# Varying a nanobody against a CutC family protein

An arginine in a surface loop marks this site on the PF03932 family protein CutC from Micrococcaceae. Its long side chain offers both a charge to pair with and a surface to pack against, near helices bearing alanines, leucines and glutamates. The binder is a nanobody, with three binding loops (CDR1 to CDR3) on a supporting framework.

Target sequence: MEPSTALEIVATSGRCSRTATAAGADRIEACEALELGGITPGPEVLDDILEHRPALGVHALLRSRPGDFHYEDAELRVMERQARRLARSGVDGLVLGALDAGGAVDLEAVARMAAAGLEVNPELEITMHRAIDASADPVASVTQLLALGIHRVLTSGGRDAAGEGLEVIARMAQAAAGRIQIMAGGGMRAQDIGPARGAGAAAVHFSAKTHYAGTIRVSEQQVRQLRSTLNALTK

Starting nanobody: QWQLVESGGGLVQAGGSLRLSCTASGFAVSDALSGWYRQTAGNEREWVAFIFIGGITLYADSVKGRFTISRDNAKNTVYLQMNSLKPEDTAVYYCAAWDMVTGRHSWGQGTPVTVSS

A model of the two together, with the target as the first chain:
């Protein structure tokens, strides 16, 4: 109860960031092309998002393409350049991930992407995204990530929806040993917040999507409902 | 209370070697990301090397193969072994450490290195 649980909302525009922040988001994950699972936001959209920082800041997705998370060296060099650009733009964190061919975390690739951002801004927070749910063993993957000392893991416990992965999320939180925050996300519903907190999640992650004029936007109503759900749990 | 103190800088001829030391107090280097940066007058600090909590090391292209970052947890010290030094390596060298969990960080005071031709 004493530690509050952070609410992270995905935003693909400054409009979405403003809506989410005003409605109670603590952190924004900035990305583009949500219909492809999200990719690195372009510089102009990112600058617009950065004008409206919630209390825990704006963290940018670093993902150069859709598809798998097994990157060749040339792709990692692209993402290193992206990481440096994102850091120079003033993001508060990077959201990244990579797996090797055997389904384990590619620690060298993750270190390279993180280092590229940290060399520009040593105060960046680093989050491993849902690539971890595609790993062969998400619990073992958290243990691997302890070697890097990253800040956070975004996970659904290896399942399509985090509400189905709570046992694995709890084991991941235990493996994190207080050194890595677990953020529950992926197919999350408001009713999953309490159980996710009980499993050891320090944050919850939502897209809070609605359709408007043929596009996907953040729903103010959904974010307010999520904020209200979180507030009721801290009473 | 986090403190980092660099030592080992000085004057060296091109082709020579130096080892920089960075001794920490107030925290354990085994629990931190540690790194070295360098700075010449009028320029931004340039990243040189990182050592991650688990011992993974990364280097800037300009120093790869010549410099080695390492850590002695018992002495609470991070090192930068600089071999095959070039005049272009002349700079003030700074160590830094970050607690990735809390976001707390510290920089050392800097140790000057001059490589003469």
């Amino acid at each position: 109860m004493e530690p509050s649980t952070a609410l992270e909302i995905v935003a693909t525009s400054g409009r979405c960031s403003r809506t989410a922040t005003a409605a109670g988001a603590d952190r924004i994950e900035a990305c583009e092309a949500l219909e492809l699972g999200g990719i690195t936001p372009g510089p102009e959209v990112l600058d617009d998002i950065l004008e409206h920082r919630p209390a825990l800041g704006v963290h940018a997705l670093l993902r150069s393409r859709p598809g798998d998370f097994h990157y060749e060296d040339a792709e990692l060099r692209v993402m290193e350049r992206q990481a440096r650009r994102l850091a120079r733009s003033g993001v508060d964190g990077l959201v990244l991930g990579a797996l090797d061919a055997g389904g384990a975390v590619d620690l060298e690739a993750v270190a390279r992407m993180a280092a590229a951002g940290l060399e520009v801004n040593p105060e960046l927070e680093i989050t491993m995204h849902r690539a971890i749910d595609a790993s062969a063993d998400p619990v073992a993957s958290v243990t691997q990530l302890l070697a890097l000392g990253i800040h956070r893991v975004l996970t659904s416990g290896g399942r399509d929806a985090a509400g189905e992965g709570l046992e694995v999320i709890a084991r991941m939180a235990q493996a994190a040993a207080g050194r890595i925050q677990i953020m529950a996300g992926g197919g999350m519903r408001a009713q999953d917040i309490g159980p996710a907190r009980g499993a050891g999640a320090a944050a919850v992650h939502f897209s809070a999507k609605t359709h408007y004029a043929g596009t996907i936007r953040v729903s103010e109503q959904q974010v307010r409902q999520l904020r209200s759900t979180l507030n009721a749990l801290t009473k | 209370q986090w403190q980092l103190v660099e030592s080992g800088g000085g004057l060296v001829q091109a082709g020579g070697s130096l080892r920089l030391s960075c001794t920490a107090s107030g925290f354990a280097v085994s629990d931190a990301l540690s790194g070295w940066y360098r700075q010449t007058a009028g320029n931004e600090r340039e990243w040189v090397a990182f050592i991650f909590i688990g011992g993974i090391t990364l280097y800037a292209d300009s120093v790869k193969g010549r410099f080695t970052i390492s850590r002695d947890n018992a002495k609470n010290t991070v090192y930068l072994q600089m071999n095959s030094l070039k005049p272009e390596d002349t700079a003030v060298y700074y160590c830094a450490a970050w607690d990735m969990v809390t976001g707390r960080h510290s920089w050392g005071q800097g140790t000057p290195v001059t490589v003469s031709s």

Residues are numbered sequentially along each chain, not by an antibody scheme. All structures and effects here are computed, and none has been confirmed by experiment.

## F50L

The binder's F50, in CDR2, rests against A115, L118 and E119 on a target helix. What happens when leucine replaces the ring?

The change is predicted to destabilize the complex severely, and no reliable binding pose emerges. Leucine is still hydrophobic, so the likely problem is that it lacks the reach and flat face to cover this stretch of helix.

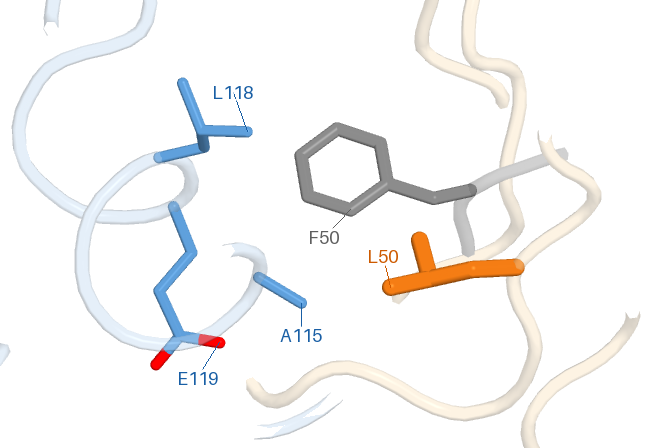
F50L beside target A115, L118 and E119, with the old side chain in gray, the new one in orange and target residues in blue. These views use one predicted model apiece and draw its polar contacts as dashes; a bond that most other predictions lack is treated as absent in the text.

## F52S

Also in CDR2, F52 lies against the target's A111 and L148. How does a small, polar serine fare there?

The result is a large predicted loss, with the nanobody's placement left uncertain. The ring spans nonpolar residues from two helical segments, and serine probably leaves that space unfilled.

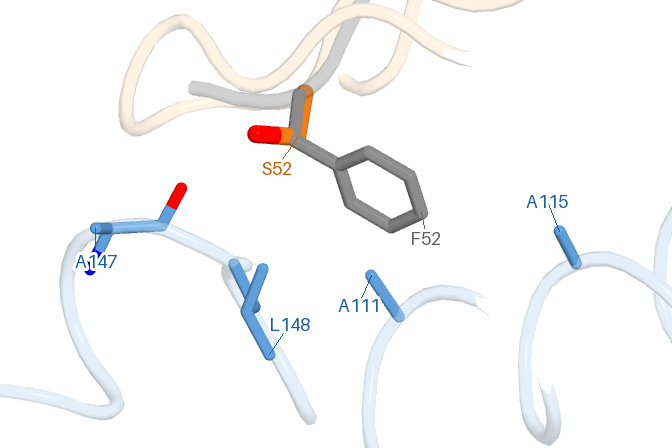
F52S laid onto the earlier design's pose, with target A111, A115, A147 and L148.

## G54Y

G54 in CDR2 makes a backbone-to-backbone hydrogen bond with target A147. What does adding a tyrosine side chain do?

It brings a large predicted loss. With no dependable pose to inspect, the cause must be inferred: the ring may crowd the target, or the loop may need a backbone shape that glycine adopts most easily.

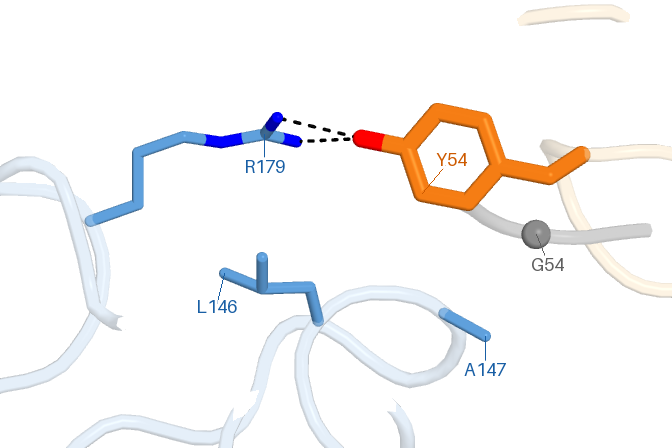
G54Y with target L146, A147 and R179.

## I53Y

The neighboring I53 also bonds through its backbone to the backbone of target A147. How is tyrosine received at this position?

This variant is predicted to destabilize the complex greatly. Yet the hydrogen bond survives, Y53 packs against target L148 and G149, and the binder's I56 also reaches L148. These contacts do not explain the loss, a reminder that touching more of the target need not mean fitting it better.

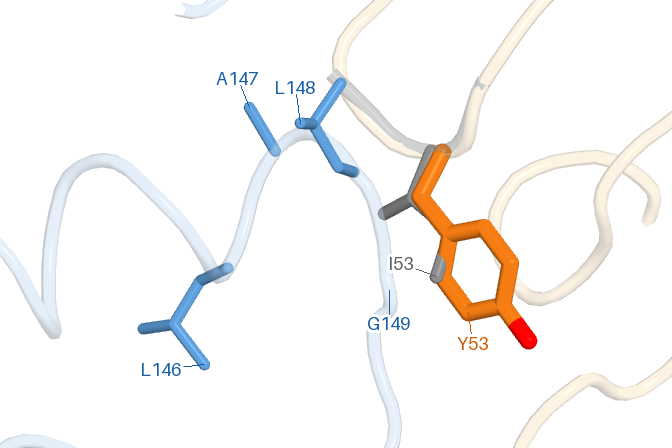
I53Y with target L146, A147, L148 and G149.

## M100W

In CDR3, M100 touches target G149 and H151, and its backbone forms a hydrogen bond with H151. Does a bulky tryptophan make a difference?

Predicted stability stays about level, so the starting nanobody remains the best design so far. W100 keeps the hydrogen bond and the G149 contact, and trades packing against H151 for target L118 and I150. There appears to be room here, but little reward for bulk alone.

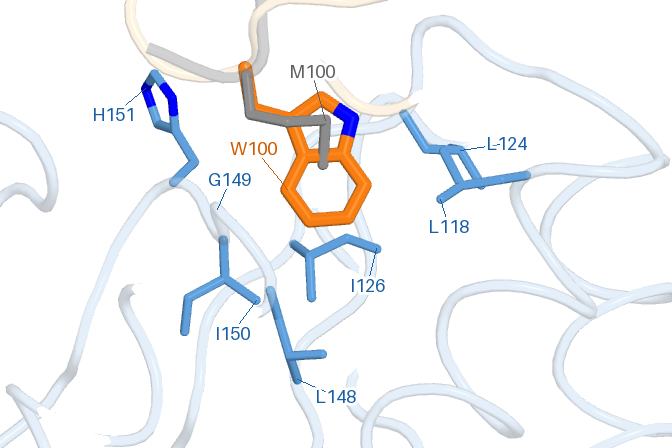
M100W among target residues including L118, G149, I150 and H151.

## I53V

Back in CDR2, what follows if I53, with its backbone bond to target A147, is shortened to valine?

The prediction is essentially unchanged, and isoleucine stays. V53 makes the same bond. Both residues branch close to the backbone, so their contrast with tyrosine suggests that a compact, branched side chain suits this position.

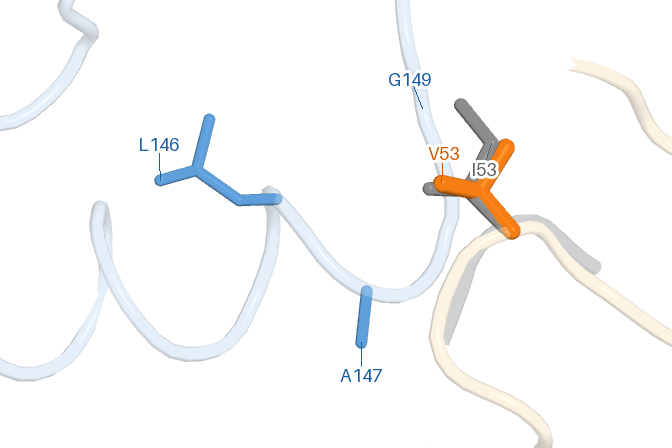
I53V with target L146, A147 and G149.

## G54I

G54 meets target A147 backbone to backbone. How does the complex respond to a branched, nonpolar isoleucine there?

A large predicted loss follows, and the nanobody cannot be placed with confidence. The difficulty at position 54 therefore seems to extend beyond aromatic rings.

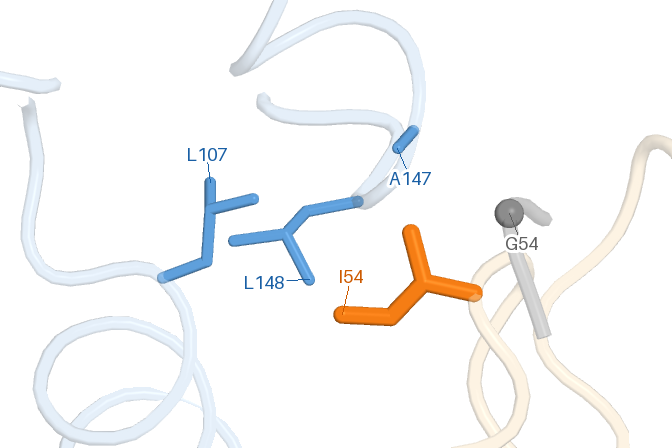
G54I with target L107, A147 and L148.

## G54V

Valine is one carbon smaller than isoleucine. What if it replaces G54 at the same backbone link to target A147?

It too is predicted to destabilize the complex severely, again without a trustworthy pose. Tyrosine, isoleucine and valine together point to a need for glycine's small size or backbone freedom, although they cannot tell us which.

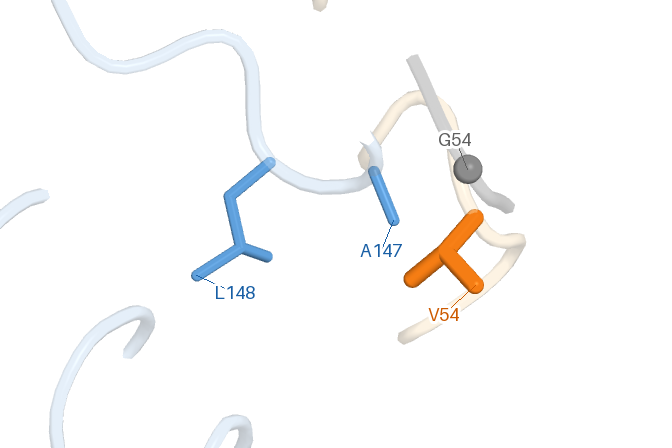
G54V with target A147 and L148.

## I56M

I56 in CDR2 leans on target L107. What does the longer, more flexible methionine do in its place?

There is neither a clear predicted gain nor a loss, and the change is not kept. M56 touches target E108 and L148 as well as L107. The cost of ordering a flexible chain may offset its wider reach.

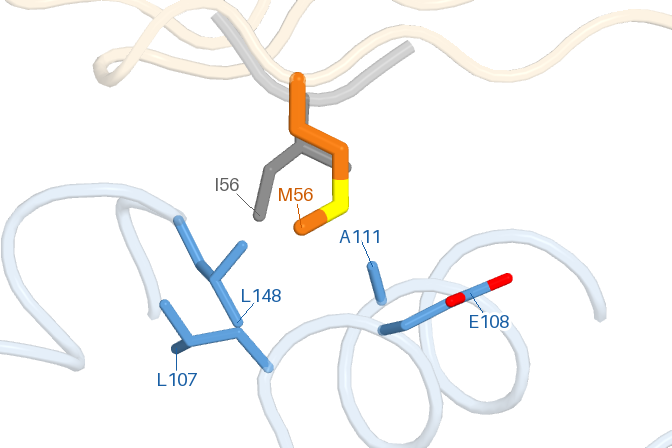
I56M with target L107, E108, A111 and L148.

## V101Y

V101 in CDR3 packs against R179, the target's loop arginine. How does tyrosine compare as its partner?

Tyrosine is predicted to stabilize the complex, making this variant the best design so far. Y101 still contacts R179, and the binder's M100 now reaches target L118. An aromatic face can pair well with arginine's flat, charged group, though the benefit could also come from a shift in the surrounding loop.

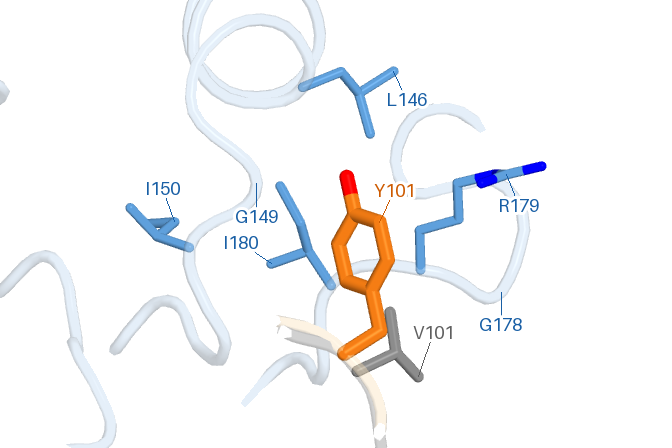
V101Y with target R179 and nearby residues including L146, G178 and I180.

## W98F

With Y101 carried forward, W98 in CDR3 sits against target P122. Does it matter if the ring shrinks to phenylalanine?

Predicted stability hardly moves, and tryptophan is retained. F98 still covers P122, while the binder's framework residue Y37 stops packing against target E119. Proline often packs well on aromatic rings, and either ring seems adequate here.

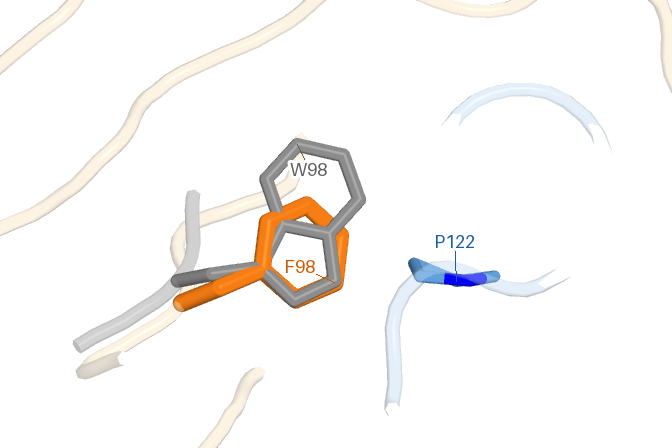
W98F with target P122.

## D31E

D31 in CDR1 forms a salt bridge with target R179 in the starting complex, but only grazes it in the best design so far. What comes of lengthening the acid to glutamate?

The change is predicted to be about neutral and is set aside. E31 has no consistent contact with the target, which suggests that this charge pairing matters little in the present design.

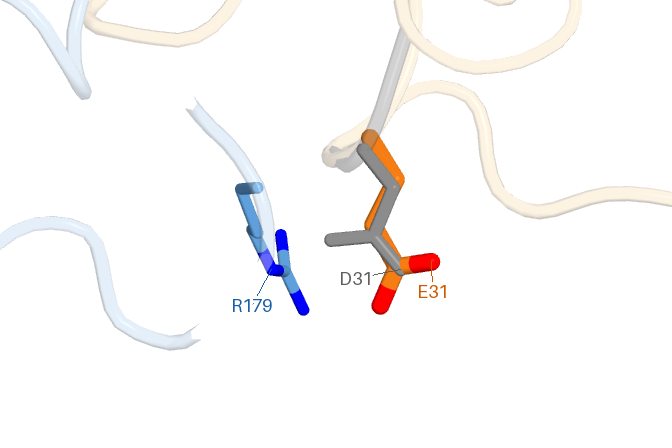
D31E with target R179.

## H105L

H105 in CDR3 lies against target E123 and forms a hydrogen bond with it. What is the effect of a nonpolar leucine?

The answer is a predicted gain, and L105 joins Y101 in the best design so far. Leucine packs against both P122 and E123. Elsewhere, binder I53, M100 and W107 gain packing against target A147, R179 and P122, respectively. Meanwhile F50 loses target E119, and M100 loses both its L118 contact and its backbone bond to H151.

Better nonpolar cover around P122 may outweigh the lost hydrogen bonds, but so much shifts that no single contact can take the credit.

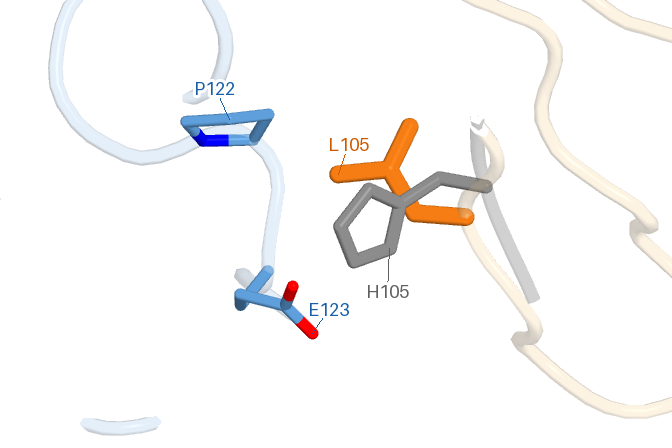
H105L with target P122 and E123.

## G103Q

G103 in CDR3 only brushes target H151. How does this glycine respond to becoming glutamine?

The variant is predicted to stabilize the complex and becomes the best design so far. Q103 makes only glancing contact with target H151 and R179, which leaves the gain largely unexplained. An effect on the shape or flexibility of CDR3 is one possibility.

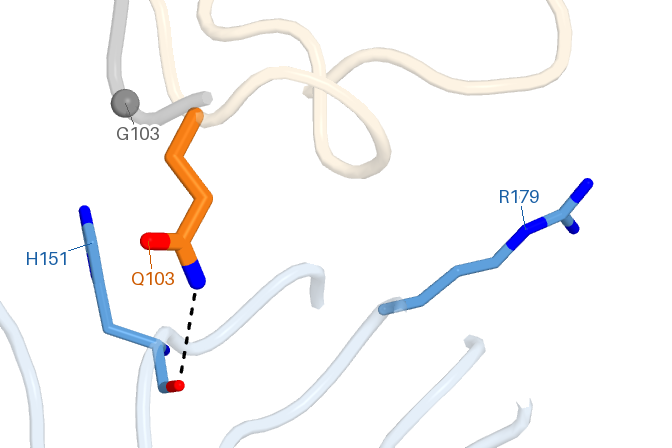
G103Q with target H151 and R179.

## M100Q

The binder's M100 now rests against target L146, G149 and R179. What happens with glutamine, similar in length but polar at the tip?

A predicted gain results, and the change is carried forward. Q100 keeps the packing against G149 and R179 and forms a hydrogen bond to the backbone of L146. In addition, binder Q103 bonds to the backbone of R179, and W98 reaches target L118. An amide can satisfy exposed backbone groups, which may be why glutamine helps where tryptophan's bulk, in an earlier setting, does not.

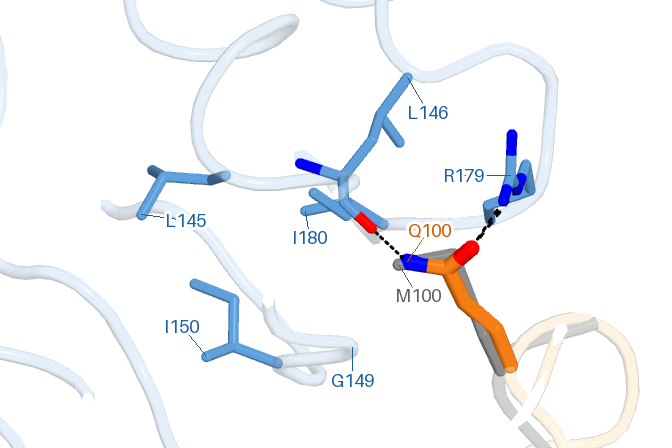
M100Q among target residues including L146, G149 and R179.

## Y101V

Y101 still lies against target R179, but its CDR3 neighbors have changed. What does returning it to valine do now?

The predicted effect is negligible, so tyrosine stays. V101 only skims R179, and Q100 loses its bond to the backbone of target L146. Tyrosine's earlier advantage apparently depends on context, perhaps because the other CDR3 changes now help to hold the loop.

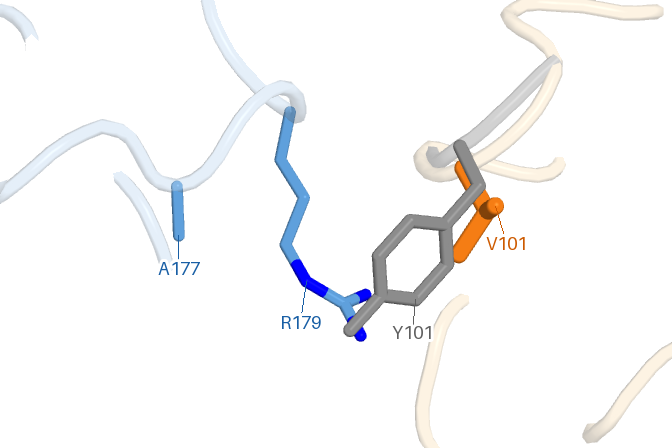
Y101V with target A177 and R179.

## M100Q/V101Y/G103Q/H105L

The best design overall carries M100Q/V101Y/G103Q/H105L, all in CDR3. Together these give a large predicted gain over the start, with a confidently modelled interface.

Final nanobody: QWQLVESGGGLVQAGGSLRLSCTASGFAVSDALSGWYRQTAGNEREWVAFIFIGGITLYADSVKGRFTISRDNAKNTVYLQMNSLKPEDTAVYYCAAWDQYTQRLSWGQGTPVTVSS

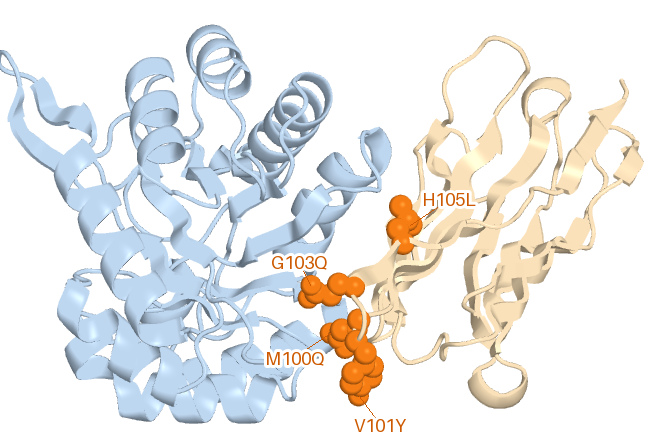
The whole final complex, with the target in pale blue, the binder in pale orange and the side chains of M100Q/V101Y/G103Q/H105L as orange spheres.

## What this target wants from a binder

The predictions favor a CDR2 that fits closely against the target's helices. That means aromatic F50 on target A115 and L118, aromatic F52 on A111 and L148, and backbone bonds from positions 53 and 54 to A147. Position 53 accepts isoleucine or valine, position 54 favors glycine, and position 56 takes isoleucine or methionine. Binder Y37, W47 and L58 also line the interface, though no variant tests them.

In CDR3, the predictions favor nonpolar cover for target P122, from an aromatic residue at 98 and leucine at 105. They also favor glutamines at 100 and 103, which in the final model bond to the target backbone at L146, H151 and R179. Tyrosine at 101 suits R179, although valine does about as well once the other changes are present.

Extra size at 31, 56 or 100 brings no predicted benefit. The changes to avoid, on these predictions, lie in CDR2: removing the ring at 50 or 52, placing a large aromatic residue at 53, or giving position 54 a bulky or branched side chain.